# Substitutions in a nanobody against N-acetylneuraminate anomerase

The target is N-acetylneuraminate anomerase from Pasteurellaceae, or possibly one domain of it. The site combines strands and loops with a short helical stretch, and mixes acidic side chains with hydrophobic ones.

Target sequence: MLFGNLDRDDYAVGLPSVFARLCGKLKSLDLVNLSLGWQDLEEGIRMNVMELESSPAEGKAAEIHRKMIDIHLLIQGEEMIEYGLISPDLSLYNEYNEADDYQISEVIEDKNQLFLTPNSFAIFMPYEPHKPVNSVNGNKKLKKIVVKVPLEAVI

The binder is a 119-residue nanobody (VHH), with this starting sequence: QWQLVESGGGLVQAGGSLRLSCTASGFTISDYDTGWYRQTAGNEREWVAHITTDGSADYADSVKGRFTISRDNAKNTVYLQMNSLKPEDTAVYYCATLKIESDIKILYWGQGTPVTVSS

Co-folded model of the target and the binder:
């Protein structure tokens, strides 16, 4: 898991080169005015631009991916993301959805929290549990992007 | 209000059978993936089985060949047929329905139905 903010001049220092390049592309966009929905960031790299309302973490599921890396970028508002770093106990998860590349659990083992502000980004590797779009100071509107990066593009 | 109500739990001898029911109200259960989970004291809930909207079923390795999930759309109910029960199947059994909204995964849970398998 990697966490940073595009407003720092040194945000790319220590990032793998693919993530540094993709974050640079995101930074170059007019993010506030970006249209909603699935679209290309570049050839082979899709992103989902969303406007959402945050909600309490209770009752939501955590998810893992097996094939894709997630880049979460907060454009507007505030967001808490719950996440885990240890290798997940897959007996806590439902059957893998191969078509949409996810499986879920109610539980994140050794749970951590990230608090995102505008231009904050979080990068989750395959098998890193995460539960996004959680309230920070009550339920509020936010705008965010999730970029889906094939693991093969990094290794 | 979305509600799920489990029933059919109880005490059974090892090698016996039980059929659990999960009846939905406030929504159509066949529009969503539904699963069974189980929990022993001091442990997290673990996945047992699920049935997709298209009727495909899948199972945890520990129950394959012994448990069968099915759905009756007319009764708005999902079933778990549990055969060849073992003492390690003793748990509280919960059904849950998965709703996906804008990439957010939400589980709606029932109250649970206890199952005790005696040796």
């Amino acid at each position: 898991m990697l966490f940073g903010n595009l407003d720092r001049d040194d945000y790319a220092v220590g990032l793998p080169s693919v993530f540094a390049r993709l974050c640079g592309k995101l930074k170059s966009l007019d993010l506030v005015n970006l249209s909603l929905g699935w679209q290309d960031l570049e050839e082979g790299i899709r992103m989902n631009v969303m406007e959402l309302e945050s909600s309490p973490a209770e009752g939501k599921a955590a998810e893992i991916h097996r094939k894709m890396i997630d880049i979460h970028l907060l454009i507007q508002g505030e967001e808490m993301i719950e996440y885990g770093l240890i290798s997940p106990d897959l007996s806590l998860y439902n059957e893998y959805n191969e078509a949409d590349d996810y499986q879920i659990s109610e539980v994140i083992e050794d749970k951590n929290q990230l608090f995102l502000t505008p231009n904050s980004f979080a990068i989750f590797m395959p098998y890193e549990p995460h539960k996004p779009v959680n309230s920070v100071n009550g339920n509020k509107k936010l705008k965010k992007i999730v970029v889906k990066v094939p693991l093969e593009a990094v290794i | 209000q979305w509600q799920l109500v489990e029933s059919g739990g109880g005490l059974v001898q090892a090698g016996g059978s039980l059929r659990l029911s999960c009846t939905a109200s406030g929504f159509t259960i066949s529009d969503y993936d539904t699963g069974w989970y189980r929990q022993t004291a001091g442990n997290e809930r673990e996945w047992v089985a699920h049935i997709t909207t298209d009727g495909s079923a899948d199972y945890a390795d520990s129950v394959k060949g012994r448990f069968t999930i099915s759905r009756d759309n007319a009764k708005n109910t999902v079933y778990l047929q549990m055969n060849s029960l073992k003492p390690e199947d003793t748990a509280v059994y919960y059904c849950a329905t998965l709703k996906i909204e804008s990439d957010i995964k939400i589980l709606y849970w029932g109250q649970g139905t206890p199952v005790t398998v005696s040796s």

Numbering is sequential along each chain and follows no antibody scheme. All structures are computed, and effects on binding are judged from a model's score for the interface rather than measured.

In the starting design, CDR3 residues Lys105 and Leu107 form backbone hydrogen bonds with target Ala61 and Gly59, respectively. From CDR2, His50 and Asp58 lie against target Glu95. In the framework, Trp47 covers target Tyr93, Asn94 and Glu95, while Arg45 and Trp109 meet target Glu106. Each mutant is made from and compared with the reference, meaning the best design so far.

## CDR3 and the surface around target Glu63

D103Y gives a predicted gain over the starting design. Binder Asp103 sits close to the like charge of target Glu63, whereas the tyrosine rests against target Met50, Leu52, His72, Pro132, Val133 and Val146. The substitution probably both relieves repulsion and covers a largely hydrophobic patch. Binder Ile100 loses its contact with target Tyr102, but the mutant becomes the reference.

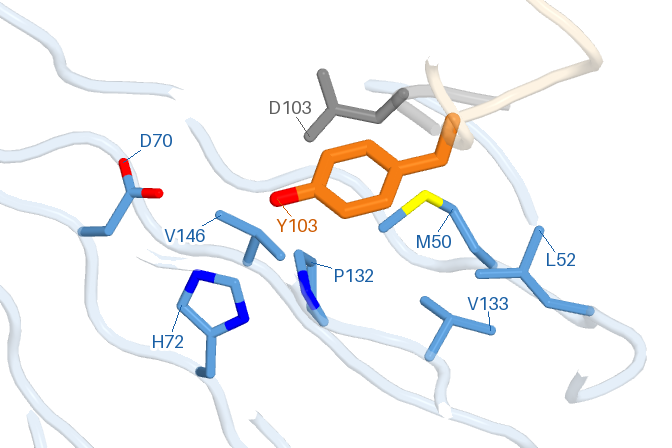
D103Y, with the old side chain in gray, the new one in orange, and target Met50, Leu52, Asp70, His72, Pro132, Val133 and Val146 in blue. Here and below, any dashes link polar atoms that lie close in one sampled model; the text counts only contacts that most of the models share.

I106T is superior by the score and is carried forward. The isoleucine only grazes target Gly59 and Lys60, and the threonine brushes the same residues along with Ala61. Binder Lys105 stops packing against target Glu63 but keeps its salt bridge there. A smaller, polar side chain may suit this lightly engaged position, though the contacts offer no clear explanation.

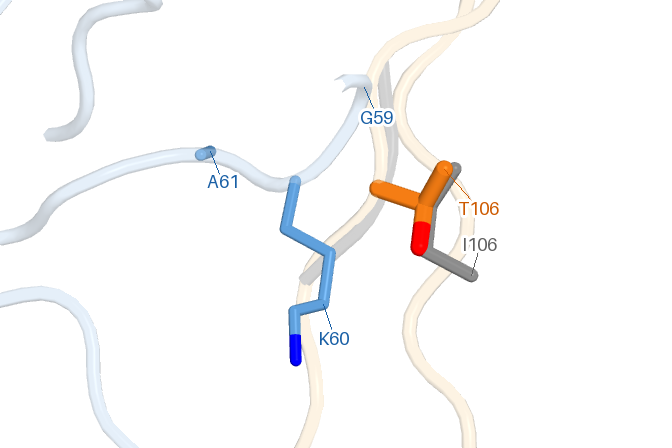
I106T beside target Gly59, Lys60 and Ala61.

With K105A, the modelled interaction gets weaker. Besides its backbone bond to target Ala61, the lysine pairs with target Glu63 and lies along target Tyr102 and Ile104. Alanine hardly reaches Ala61 or Glu63, and the nanobody adopts a different pose, which suggests that the lysine helps to position CDR3.

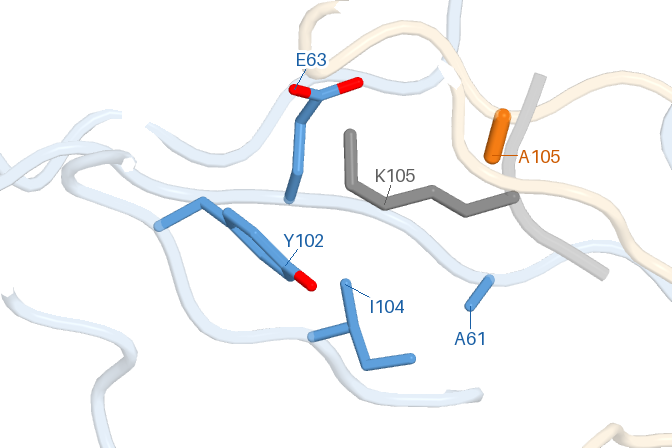
K105A with target Ala61, Glu63, Tyr102 and Ile104.

Y103E is predicted to be roughly neutral, and the reference keeps Tyr103. Of the ring's contacts, glutamate retains those with target Met50 and Val146, but it brings a negative charge near target Glu63 and Asp70. Binder Lys105 regains its packing against Glu63. That may compensate in part, although the contacts alone would suggest a loss.

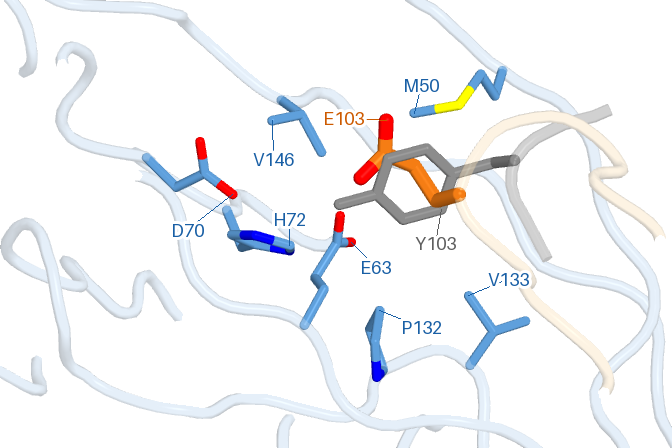
Y103E among target Met50, Glu63, Asp70, His72, Pro132, Val133 and Val146.

S102L is predicted to destabilize the complex. The serine makes only glancing contact with target Leu52. Leucine packs against that residue, but neighbouring binder Tyr103 loses target Val133. Added bulk here may disturb the seating of the tyrosine by more than the new contact is worth.

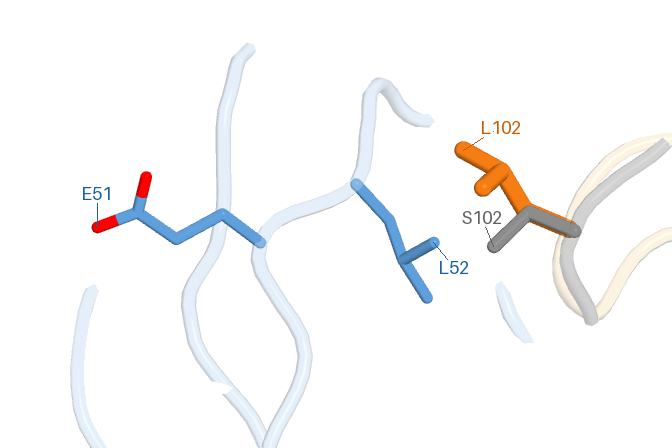
S102L next to target Glu51 and Leu52.

K105H brings a large predicted loss. The mutant cannot be placed reliably on the target, so its contacts are unknown. Histidine is shorter than lysine and mostly uncharged at neutral pH, making it an unlikely replacement in the salt bridge to target Glu63.

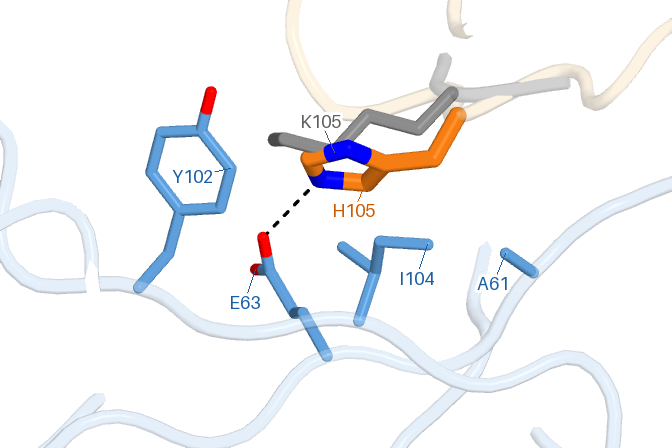
K105H in relation to target Ala61, Glu63, Tyr102 and Ile104.

I104M is far inferior by the score. Methionine contacts target Lys60 and Val133, just as binder Ile104 does. The differences lie further along the binder, where Leu107 loses its backbone hydrogen bond to target Gly59 and Trp109 gains a hydrogen bond to target Glu106. The beta-branched isoleucine may support a CDR3 shape that the flexible methionine does not.

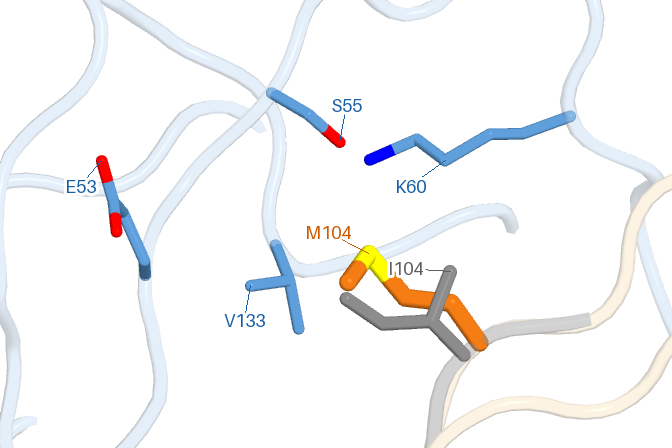
I104M with target Glu53, Ser55, Lys60 and Val133.

Y103R makes the modelled interaction much weaker. The tyrosine's broad packing disappears, and arginine merely skims target Trp38, Asn48 and Met50. Despite the acidic residues nearby, it forms no salt bridge. Since glutamate is tolerated in this same reference, leaving the hydrophobic patch is a likelier cause than simply carrying a charge.

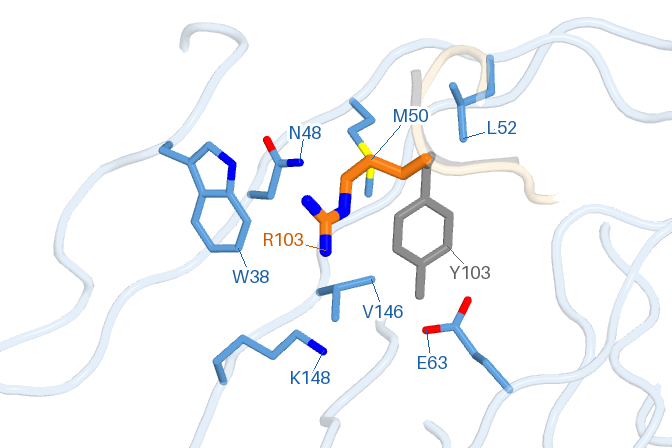
Y103R near target Trp38, Asn48, Met50, Leu52, Glu63 and Val146.

K105P is predicted to be strongly deleterious. The salt bridge, the packing and the backbone hydrogen bond all vanish, leaving faint contact with target Lys60, Ala61 and Glu63 in an altered pose. Proline has no backbone NH and restricts the chain's geometry, which may explain why it costs more than alanine.

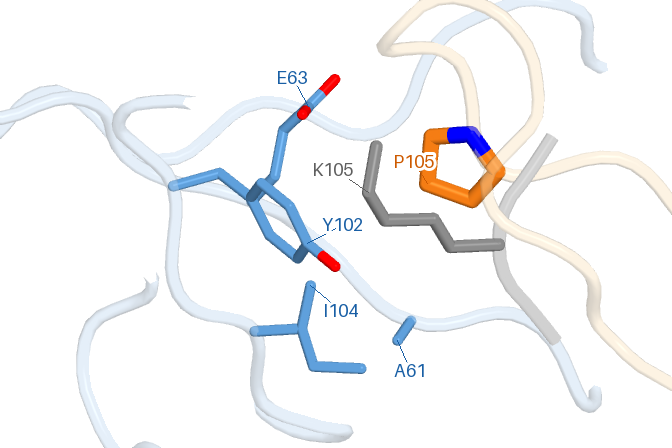
K105P alongside target Ala61, Glu63, Tyr102 and Ile104.

The K105Y mutant is inferior by the score. Tyrosine preserves the backbone bond to target Ala61 and the packing against target Tyr102 and Ile104, but offers target Glu63 a hydrogen bond in place of a salt bridge. Binder Tyr103 also loses target Leu52, His72 and Pro132. Both the missing charge and the disturbance of that nearby ring could contribute.

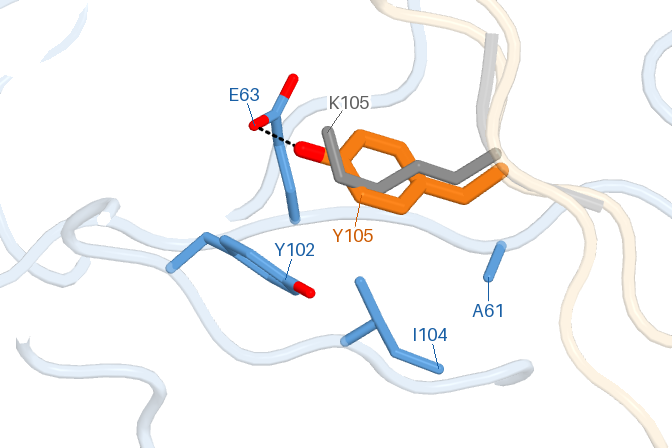
K105Y with target Ala61, Glu63, Tyr102 and Ile104.

For I104L, the predicted loss is large. Leucine keeps the contact with target Val133 but gives up target Lys60, and binder Tyr103 comes away from target Leu52. These changes seem modest for such an effect. Together with the methionine result, they suggest that isoleucine's branching next to the backbone matters and that hydrophobicity is not enough.

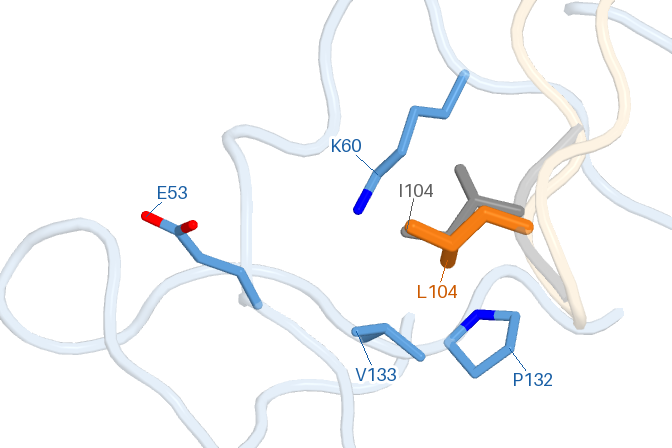
I104L amid target Glu53, Lys60, Pro132 and Val133.

Y103H is predicted to destabilize the complex markedly. Histidine hydrogen-bonds to target Asn48 and packs against it and Met50, abandoning the rest of the tyrosine's patch. Like arginine, it lies toward Asn48 and misses target Val146, which tyrosine and glutamate both reach. An aromatic ring alone appears insufficient here.

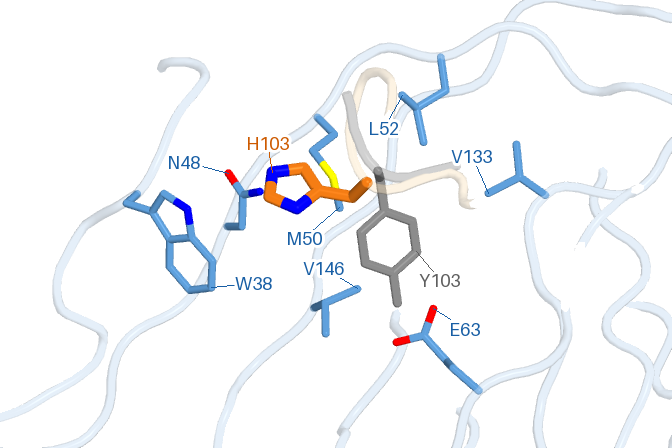
Y103H with target Trp38, Asn48, Met50, Leu52, Val133 and Val146.

The modelled interaction gets much weaker with K105R. No dependable pose emerges to compare with the lysine's contacts. Arginine retains the positive charge, so the position probably also depends on shape: its broad guanidinium group may not fit where lysine meets target Glu63.

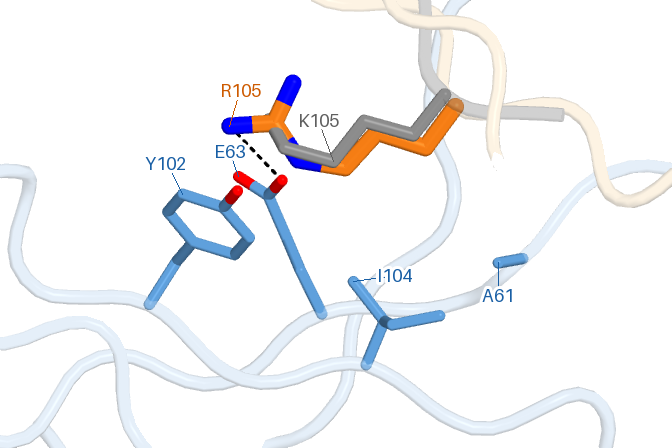
K105R in relation to target Ala61, Glu63, Tyr102 and Ile104.

T106K is predicted to be highly deleterious. Threonine only brushes the target loop from Gly59 to Ala61, and the mutant's placement is too uncertain to assign contacts. A long, positive side chain might crowd this loop or be repelled by target Lys60, but that is conjecture. The reference remains D103Y/I106T.

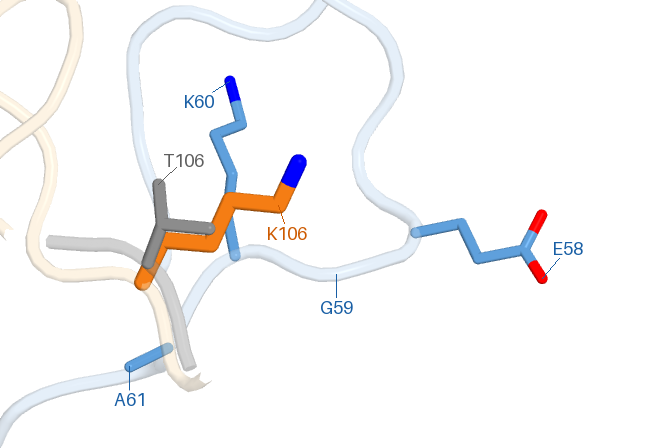
T106K laid onto the reference pose, with target Glu58, Gly59, Lys60 and Ala61.

## CDR2 and the loop at target Asn94

H50W gives a large predicted gain. Binder His50 contacts target Glu95, while the larger tryptophan spans both Asn94 and Glu95. Wider coverage of this loop plausibly outweighs two apparent costs: binder Glu44 now approaches the like charge of target Glu106, and binder Tyr103 loses target His72. The reference becomes H50W/D103Y/I106T.

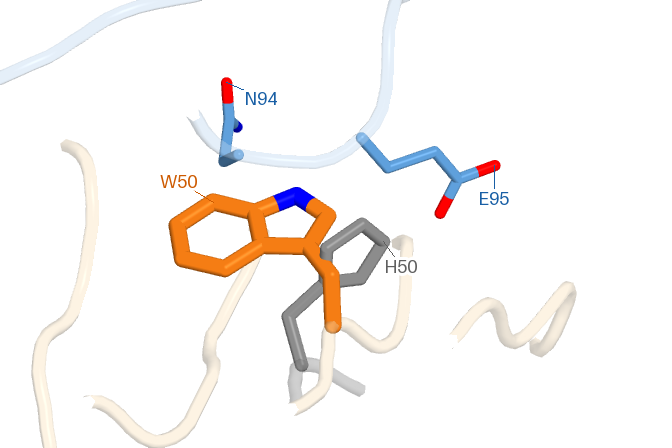
H50W beside target Asn94 and Glu95.

## CDR3 and the strand at target Met50 and Leu52

Y103E, now made alongside Trp50, is inferior by the score. Glutamate again holds target Met50 and Val146 while sitting near acidic Glu63 and Asp70, and it forfeits target Leu52, Pro132 and Val133. The close approach of binder Glu44 to target Glu106 disappears. Unlike in the earlier, neutral comparison, binder Lys105 gains no packing, though this may not be the whole difference. A substitution tolerated in one background can thus be costly in another.

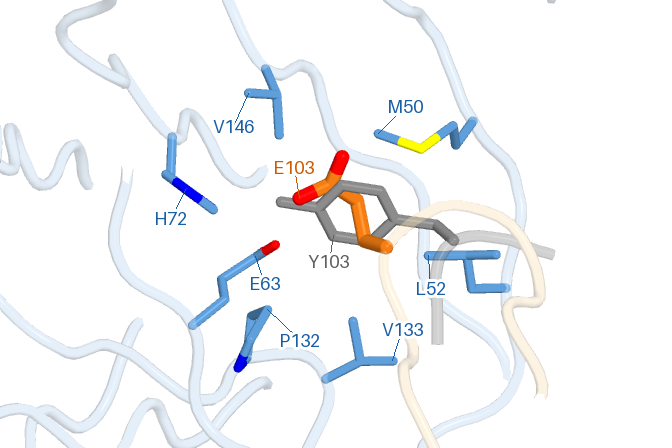
Y103E with target Met50, Leu52, Glu63, His72, Pro132, Val133 and Val146.

S102F results in a predicted loss. For all its size, phenylalanine scarcely touches target Leu52, much like serine. Binder Tyr103 trades target Leu52 for His72, and binder Lys105 loses its packing against target Ile104. As with leucine, a larger side chain seems to unsettle its CDR3 neighbours, and Ser102 stays.

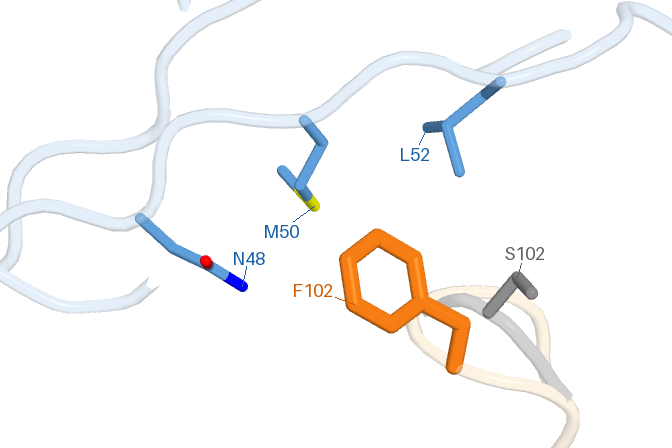
S102F near target Asn48, Met50 and Leu52.

## CDR2 and target Glu95

D58Y is predicted to stabilize the complex and is kept. Binder Asp58 lies against target Glu95, placing negative charges close together. Tyrosine packs against the same residue without that repulsion, which probably accounts for the gain. Binder Trp50 gives up its own contact with Glu95 but remains on target Asn94.

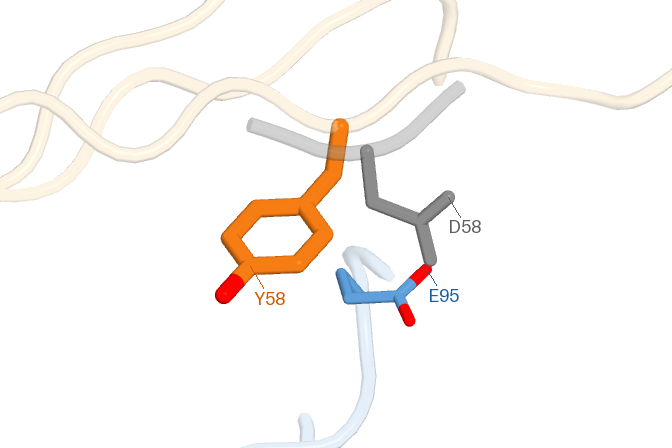
D58Y next to target Glu95.

## The whole interface

The best design is H50W/D58Y/D103Y/I106T. It is far superior to the starting design by the score, and its interface is predicted with confidence.

Final sequence: QWQLVESGGGLVQAGGSLRLSCTASGFTISDYDTGWYRQTAGNEREWVAWITTDGSAYYADSVKGRFTISRDNAKNTVYLQMNSLKPEDTAVYYCATLKIESYIKTLYWGQGTPVTVSS

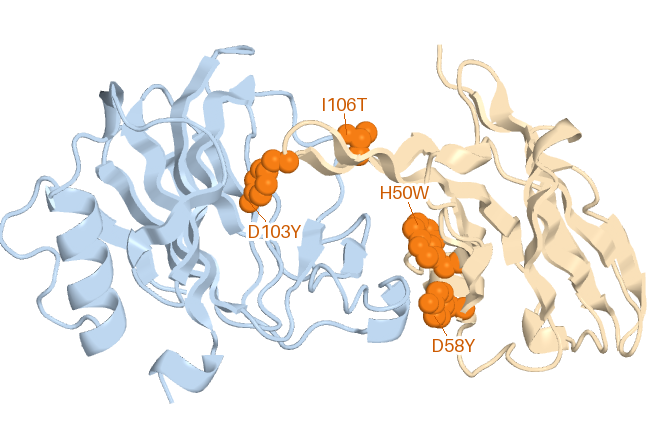
The final complex, with the target in pale blue, the binder in pale orange and the side chains of H50W/D58Y/D103Y/I106T as orange spheres.

The predictions favor a CDR3 held to target Ala61 and Gly59 through the backbones of binder Lys105 and Leu107. Lysine, with its salt bridge to target Glu63, outperforms every replacement tried at 105, including arginine. Binder position 104 favors isoleucine against target Lys60 and Val133, with even leucine and methionine far behind. At binder position 103, tyrosine is the most dependable choice for the patch around target Met50 and Val146. Glutamate matches it in only one background, and arginine and histidine fare very poorly. The flanking binder positions 102 and 106 do best with small, polar serine and threonine, and the larger side chains tried there are best avoided.

In CDR2, the predictions favor large, uncharged aromatic residues: Trp50 against target Asn94, and Tyr58 against target Glu95. The framework carries the rest of the modelled interface, with Trp47 along target Tyr93 to Glu95 and backbone-bonded to target Ser91, Glu44 against target Leu92 and Val107, and Arg45 and Trp109 on target Glu106, although no mutant tests these positions. Overall, the predicted preference is to keep aspartate away from target Glu63 and Glu95, to supply aromatic packing at binder positions 50, 58 and 103, and to preserve the side-chain shapes at binder positions 104 and 105.